The binder covered two adjoining patches on a DUF2147 domain-containing protein from Hyphomonas. One was an exposed strand edge that led from a hydrophobic turn and was flanked by lysines; the other was a mixed polar and nonpolar surface of strands and loops. All structures and binding effects described here were computed, not measured.

Target sequence: MKPVIFAFVSLALAAGYAAADPLDVYGTFATEEENSHIQIADCGDGTPCGTIVWIDPASVSDGKTPETATDADGKKILGLTMLEGFKKTAKGWTDGTIYNPKEGKTYSSKMKLLDSGILEVKGCIGFLCKTQNWKPVV

Starting binder, an 86-residue minibinder: SLAEKIKQLIKLIKENPDMKEEHKEAFVEFLQELLEAAEQGEAEEWDFDEDLNEEDFADMLSDNPDDYLKRFKEFFYNPDFFFFFQ

Backbone model:
């Protein structure tokens, strides 16, 4: 029998993926408040889109549920695409839009995957930006 | 730093001959609040777009000051910006 220890060590090294690619934003992420999950997937054109796939029931009020929650225009929030229109750069995704369904307002957006595996998401008005860090959902 | 960028933008706004004094005063008042937050370490979620410089910021503000002033106040004082649902 050959030493199985070397095979396990090799698998552990192979399972330790290298530093995050800032463009590899695909996956499911919890917003910083942890009251929703956003799934980032290909829009069908090689660019990322973000879709609301889970809402914490405790964050919904006025006799509504995650399934019945609506945006400012009365559209269903669960399944809504709220991140889209991004362009690729060497450092991440830029010139996209982020829609806030509570406000019914759209902001310009940037996002990138940090080395930690956290998704950095920005919403901007002109030069002024707010940043959130969205943790991966395992 | 964000604080240094804010100080530079305030200077550019005060020196801008193409902006009305009422708009200069309103933007400077807003930017001074952001500056105070940044100097207190209470503005970690905020930054300026690194792909733009301060002259670009000043030009943006000059082109549509009432719209930007309204949008910045709504954006800065909105506790719900990243609460996407009820």
């Amino acid at each position: 029998m050959k030493p199985v220890i070397f095979a396990f060590v090799s698998l552990a090294l192979a399972a330790g993926y290298a530093a995050a690619d800032p463009l590899d934003v695909y996956g499911t992420f919890a917003t910083e408040e942890e009251n929703s999950h956003i799934q980032i997937a290909d829009c069908g054109d090689g660019t990322p889109c973000g879709t609301i796939v889970w809402i914490d029931p405790a964050s919904v009020s006025d006799g509504k549920t995650p399934e019945t929650a609506t945006d400012a225009d009365g559209k269903k929030i669960l399944g809504l695409t709220m991140l889209e229109g991004f362009k690729k750069t060497a450092k991440g995704w830029t010139d996209g839009t982020i829609y806030n369904p509570k406000e019914g307002k759209t902001y310009s957006s940037k996002m990138k995957l940090l080395d930690s595996g956290i998704l950095e998401v920005k919403g901007c008005i002109g030069f002024l930006c707010k940043t959130q860090n969205w943790k991966p959902v395992v | 730093s964000l604080a240094e960028k804010i100080k530079q933008l305030i200077k550019l706004i005060k020196e801008n001959p193409d902006m009305k004094e009422e708009h200069k005063e309103a933007f400077v008042e807003f930017l001074q609040e952001l500056l105070e937050a940044a100097e207190q370490g209470e503005a970690e979620e905020w930054d300026f777009d690194e792909d733009l410089n301060e002259e670009d910021f000043a030009d943006m503000l000059s082109d549509n000051p009432d719209d930007y002033l309204k949008r910045f106040k709504e954006f800065f004082y909105n506790p719900d910006f990243f609460f996407f649902f009820q």

The binder's strand paired with the target's C129 and T131, its helices gathered around the turn at the target's I125–L128, and its phenylalanine-rich tail lay across the second patch. The starting design served as the first lead.

## Mutant 1

F72K/F83M lowered computed binding. F72, in helix 4, had packed against the target's I125, F127 and L128, whereas lysine made no lasting contact. In the tail, M83 traded packing on the target's E33 for a backbone hydrogen bond to N100. Uncovering the hydrophobic turn was a plausible cause, although the edits were not separated.

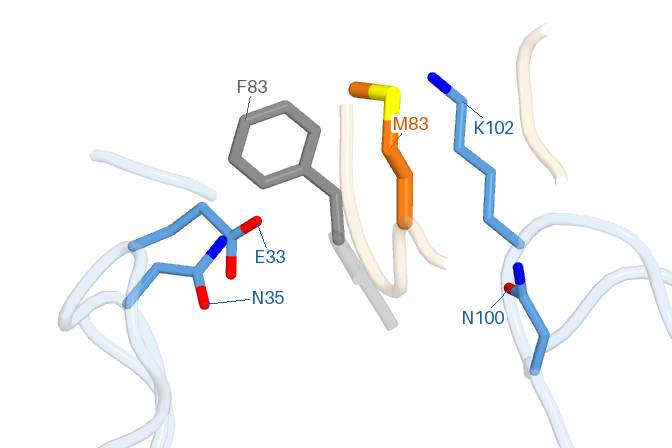
F83M beside the target's E33, N100 and K102, with the old side chain in gray, the new one in orange and target residues in blue. Each close-up shows one of several predicted models, with close polar atoms joined by dashes; some don't hold up in repeat predictions, and the text doesn't count them.

## Mutant 2

With L61G/F85Y, computed binding fell steeply. L61, in helix 3, had rested on the target's F127, and F85 on its N35, S36, I52, I55 and I77. Glycine removes a side chain and can loosen a helix, while tyrosine adds a polar hydroxyl. The mutant could not be placed reliably on the target, so its contacts offered no explanation.

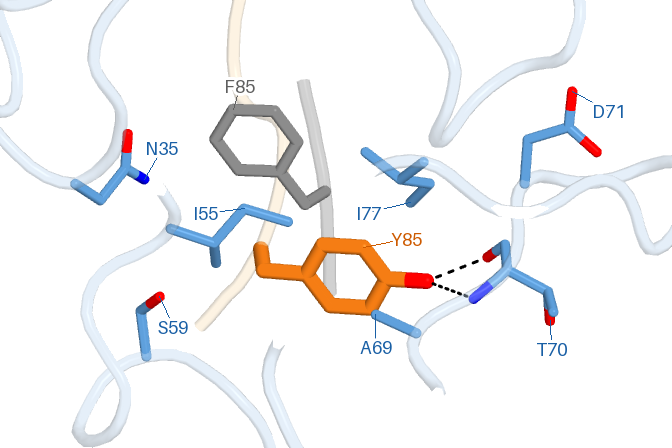
F85Y with the target's N35, I55, S59 and I77.

## Mutant 3

Computed binding went down with Y68T/N78L. The smaller T68 lost the tyrosine's contact with the target's I125. In the tail, L78 packed on the target's E103 and Y107 but could not reproduce asparagine's hydrogen bond to E103. The binder's D80 also lost its salt bridge to the target's K102 and approached the like-charged E33.

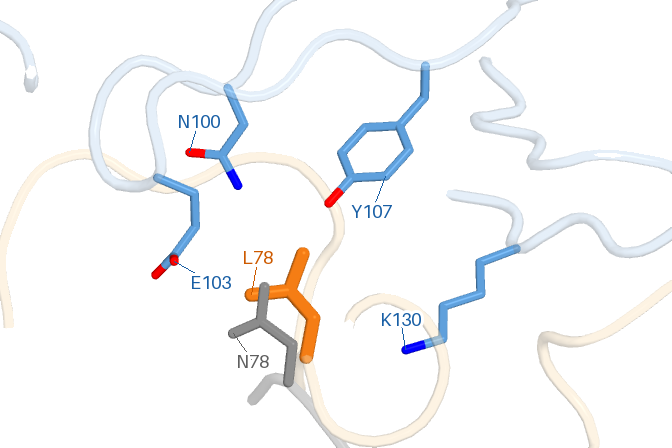
N78L near the target's E103, Y107 and K130.

## Mutant 4

L52E/L61I reduced computed binding. Loop residue 52 still touched the target's F127, but now brought a charge to that nonpolar ring. I61 lost steady contact with the same ring, suggesting that isoleucine's different branching did not provide leucine's reach.

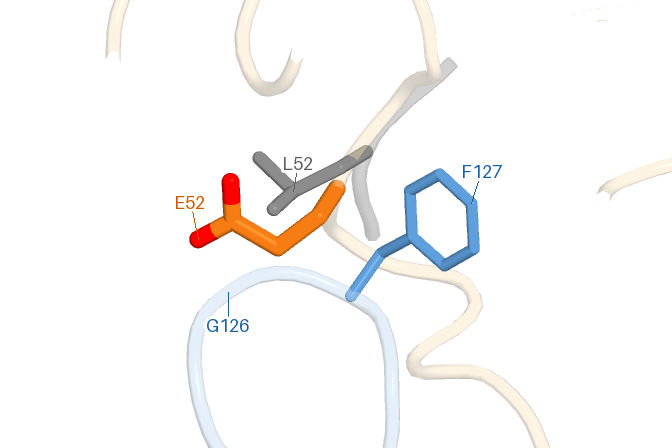
L52E beside the target's G126 and F127.

## Mutant 5

For D49S/E74K, computed binding declined. S49, just past the binder's strand, kept the backbone bond to the target's F127, but the salt bridge to its K110 became a hydrogen bond. Reversing the charge in helix 4 removed E74's salt bridge to the target's K105. Both edits probably made the binder less complementary to this lysine-rich surface.

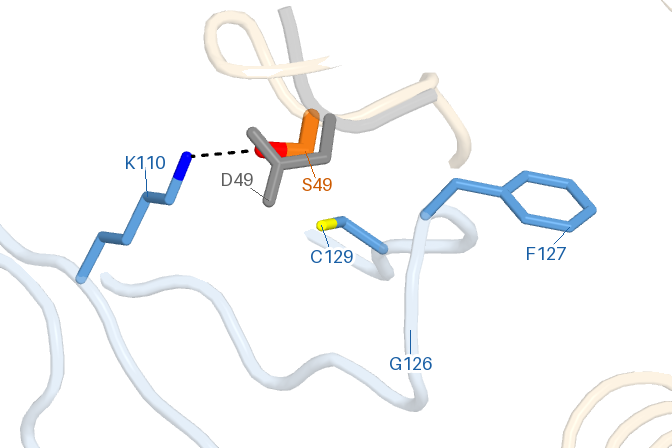
D49S with the target's K110, F127 and C129.

## Mutant 6

L61K/F84Y sent computed binding sharply down. K61 no longer held the target's F127. F84 had nestled among the target's T31, M82, I98, N100, P101 and W134, with a backbone bond to K102; tyrosine merely packed on K102. That largely nonpolar site may have had no room for a hydroxyl, though either edit could have driven the drop.

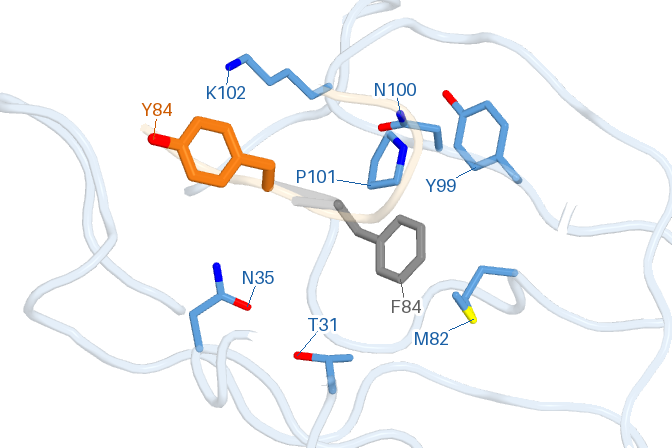
F84Y among the target's T31, M82, N100, P101 and K102.

## Mutant 7

F82T raised computed binding and became the current lead. Phenylalanine had packed on the target's K130, T131 and Q132, while threonine touched E33 instead. The binder's neighbouring F83 moved from the target's E33 to N100. The tail thus rearranged, but the contacts did not clearly account for the gain.

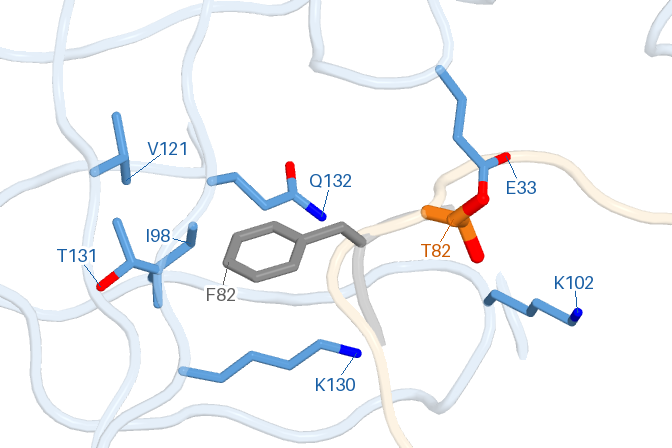
F82T with the target's E33, K130, T131 and Q132.

## Mutant 8

D47T brought computed binding down. This strand residue kept its backbone pairing with the target's C129, and threonine added a hydrogen bond to K122. A negative charge near that lysine may have been worth more, although the salt bridge D47 made in the starting design was not evident in the current lead.

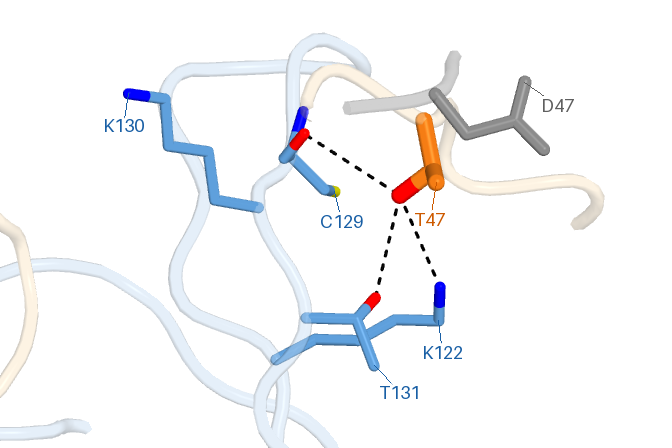
D47T beside the target's K122 and C129.

## Mutant 9

Computed binding dropped with F85N. In the current lead, F85 only grazed the target's N35 and K102, whereas asparagine packed on K102 and bonded to its backbone. These local changes did not explain the drop. Farther away, the binder's W46 and Y68 lost contact with the target's C129 and G126, respectively.

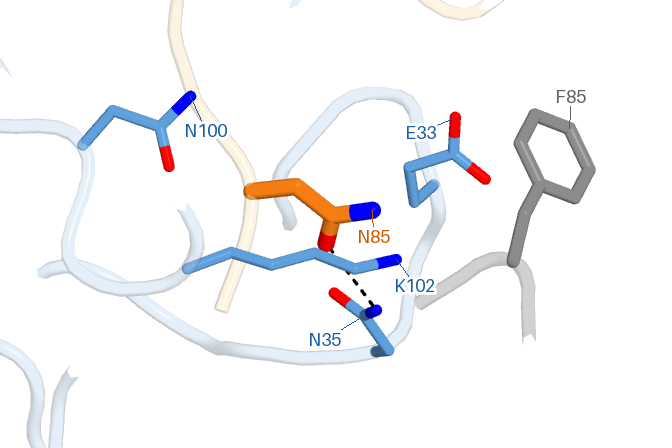
F85N near the target's N35 and K102, with the old binder superimposed on the new pose.

## Mutant 10

W46M/D49N decreased computed binding. On the binder's strand, methionine kept tryptophan's contacts with the target's L128 and K130 but not C129. N49 hydrogen-bonded to the target's K110 and G126, at the cost of the K110 salt bridge. Packing around the turn also shifted, with the binder's F30 and F48 leaving the target's L128. The new contacts apparently did not compensate.

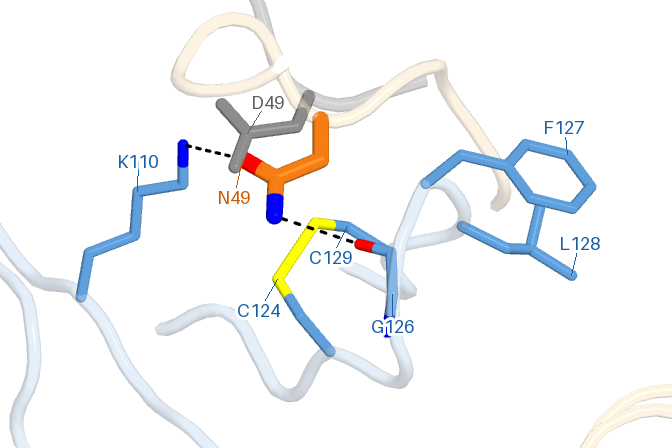
D49N with the target's K110, G126, F127 and C129.

## Mutant 11

With T82F/F83S, computed binding went down. The restored F82 reached the target's I98, K122, T131 and Q132. S83 formed hydrogen bonds to the target's E33 and N100 but gave up the ring's packing on M82, N100 and P101. That lost packing may have mattered, but phenylalanine at 82 had also fared worse than threonine in mutant 7.

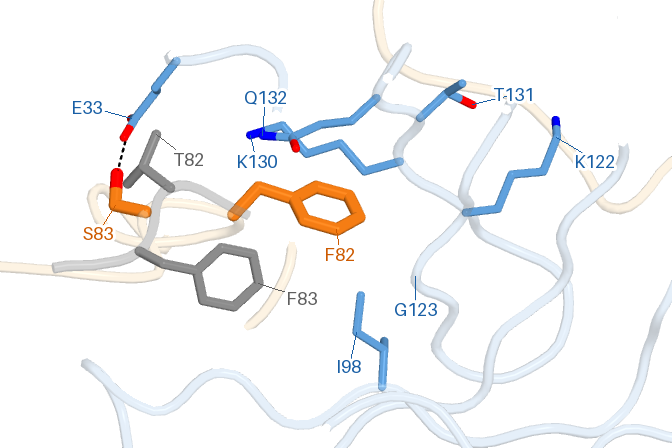
T82F/F83S with the target's E33, I98, K122, T131 and Q132.

## Mutant 12

Computed binding went up with E45G/F81I, which replaced the current lead. G45, just before the strand, lost packing on the target's K130 but kept the backbone bond to T131, which needs no side chain. I81 retained the target's I98, G123 and Q132 as packing partners, left K130, and added Y107 and K122. The compact side chain may have fitted this surface better, although neither edit was tested alone.

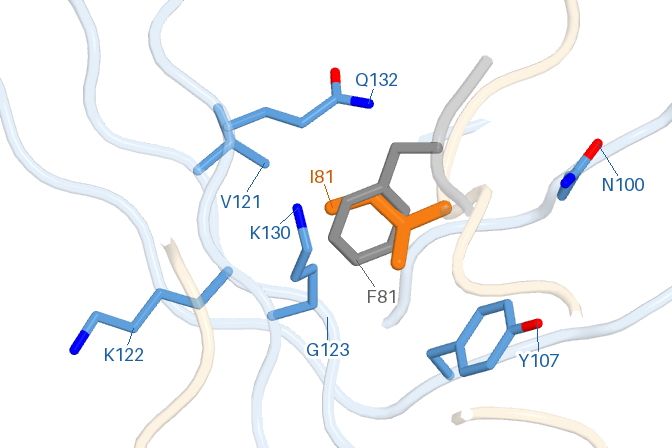
F81I against the target's Y107, K122, G123 and Q132.

## Mutant 13

L61H/F75T caused a large fall in computed binding, and the binder shifted on the target. H61 made no steady contact with the target's F127. F75, in helix 4, had spanned the target's Y107, C124, I125 and L128–K130; threonine reached only Y107 and I125. Thinning the nonpolar cover at both positions probably loosened the hold on the turn.

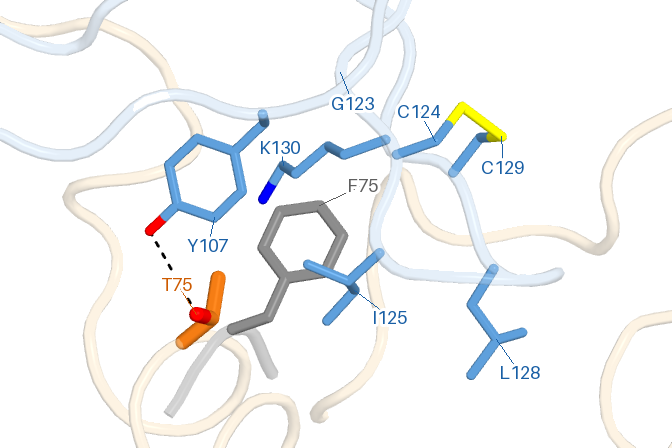
F75T with the target's Y107, C124, I125, L128 and K130.

## Mutant 14

L61I/T82S lowered computed binding. As in mutant 4, isoleucine failed to keep contact with the target's F127. In the current lead T82 packed on the target's T31 and W134, but serine, lacking threonine's methyl group, only brushed E33 and Q132. Both edits were conservative, yet each gave up packing.

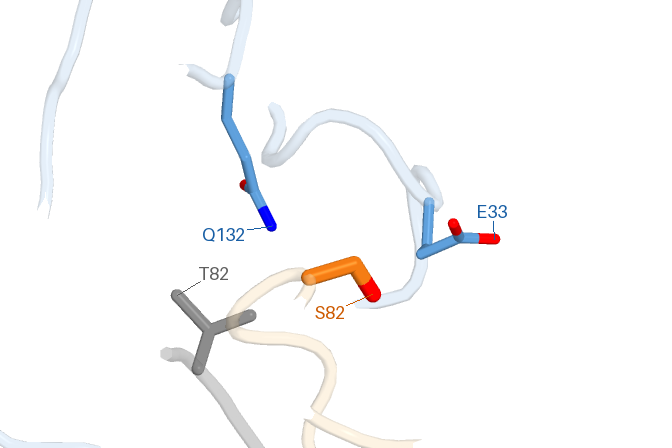
T82S near the target's E33 and Q132, with the old binder superimposed on the new pose.

## Mutant 15

F48L/L52R left computed binding essentially unchanged, and the current lead was retained. On the strand, L48 still packed against the target's F127, though no longer against L128. Position 52 made only glancing contact before and after, which may explain why arginine was tolerated.

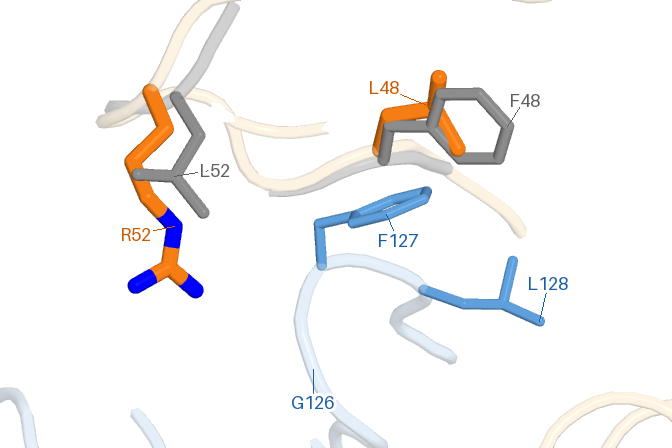
F48L/L52R around the target's G126, F127 and L128.

## Mutant 16

N78G/T82F increased computed binding and was carried forward as the current lead. N78 had only skimmed the target's E103 and Y107, so glycine gave up little. F82 packed broadly on the target's I98, V121, K130–Q132 and W134, and the binder's D80 gained a salt bridge to K130. Because phenylalanine at 82 had been on the losing side twice, its fit probably depended on its neighbours, perhaps the smaller I81 or the flexible G78.

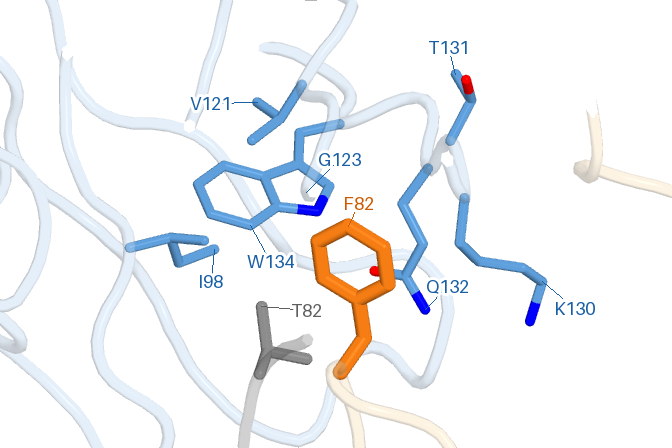
T82F among the target's I98, V121, K130, Q132 and W134.

## Mutant 17

Computed binding declined with W46M/D47T. M46 again lost the target's C129, while T47 preserved the backbone pairing with that residue but removed a negative charge. In the tail, D80 lost its salt bridge to the target's K130. The result agreed with mutant 8, leaving methionine's own effect unresolved.

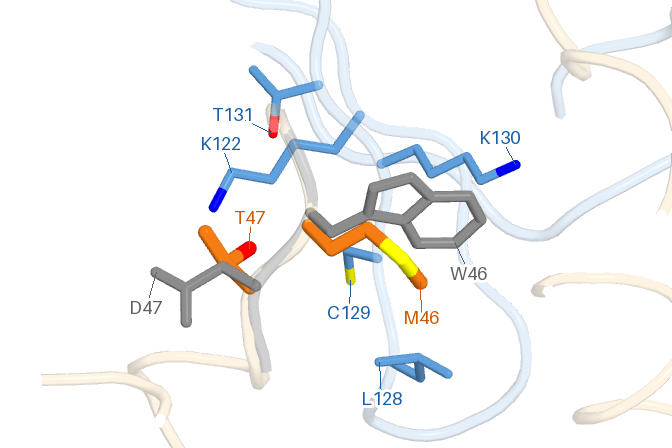
W46M/D47T along the target's K122 and L128–T131.

## Mutant 18

D49N/F85N drove computed binding far down. N49 again exchanged the salt bridge to the target's K110 for hydrogen bonds. F85 had packed on the target's N35, S36, I55 and I77 in the current lead, whereas asparagine scarcely reached S59 and K102. The mutant thus lost both a charge pair and a nonpolar anchor, which plausibly added up.

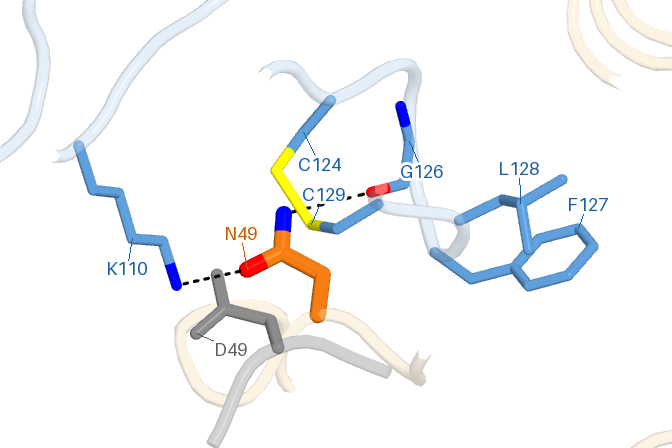
D49N beside the target's K110, G126 and F127.

## The resulting design

Mutant 16 was the best design overall, with a confidently modelled interface and computed binding far above that of the start. It carried E45G/N78G/F81I, position 82 having returned to phenylalanine.

Final sequence: SLAEKIKQLIKLIKENPDMKEEHKEAFVEFLQELLEAAEQGEAEGWDFDEDLNEEDFADMLSDNPDDYLKRFKEFFYGPDIFFFFQ

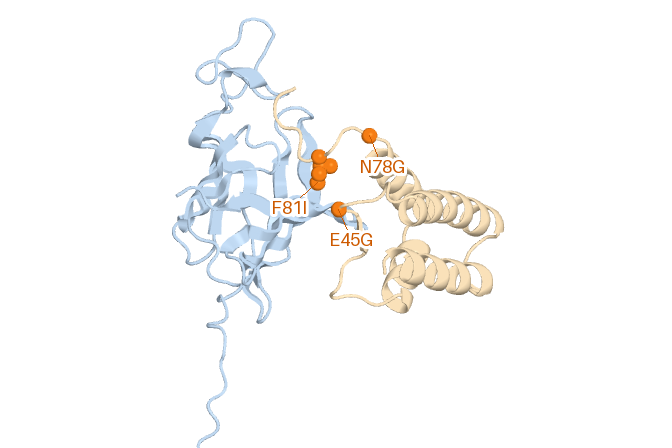
The final complex, with the target in pale blue, the binder in pale orange and the side chains that differ from the start as orange spheres.

The predictions favored large nonpolar side chains around the target's I125, F127 and L128, supplied chiefly by the binder's W46, L61, F72 and F75. Every mutant that replaced one of these lost computed binding, even with isoleucine at 61, although each carried a second edit. Leucine at 48 and arginine at 52 were tolerated together.

Along the target's strand edge, the predictions favored backbone pairing from binder positions 45, 47 and 49, with aspartates at 47 and 49 near the target's K122 and K110. Neutral hydrogen-bonding replacements fared worse, most clearly at 47, which was tested alone.

In the tail, the favored combination was glycine at 78, isoleucine at 81 and phenylalanines at 82–85, covering the target's nonpolar surface from I98 and W134 to I55 and I77. The preference at 82 depended on context. Mutants with more polar side chains at 83–85 all lost computed binding, so the predictions argued against trading this packing, or the acidic partners of the target's lysines, for extra hydrogen bonds.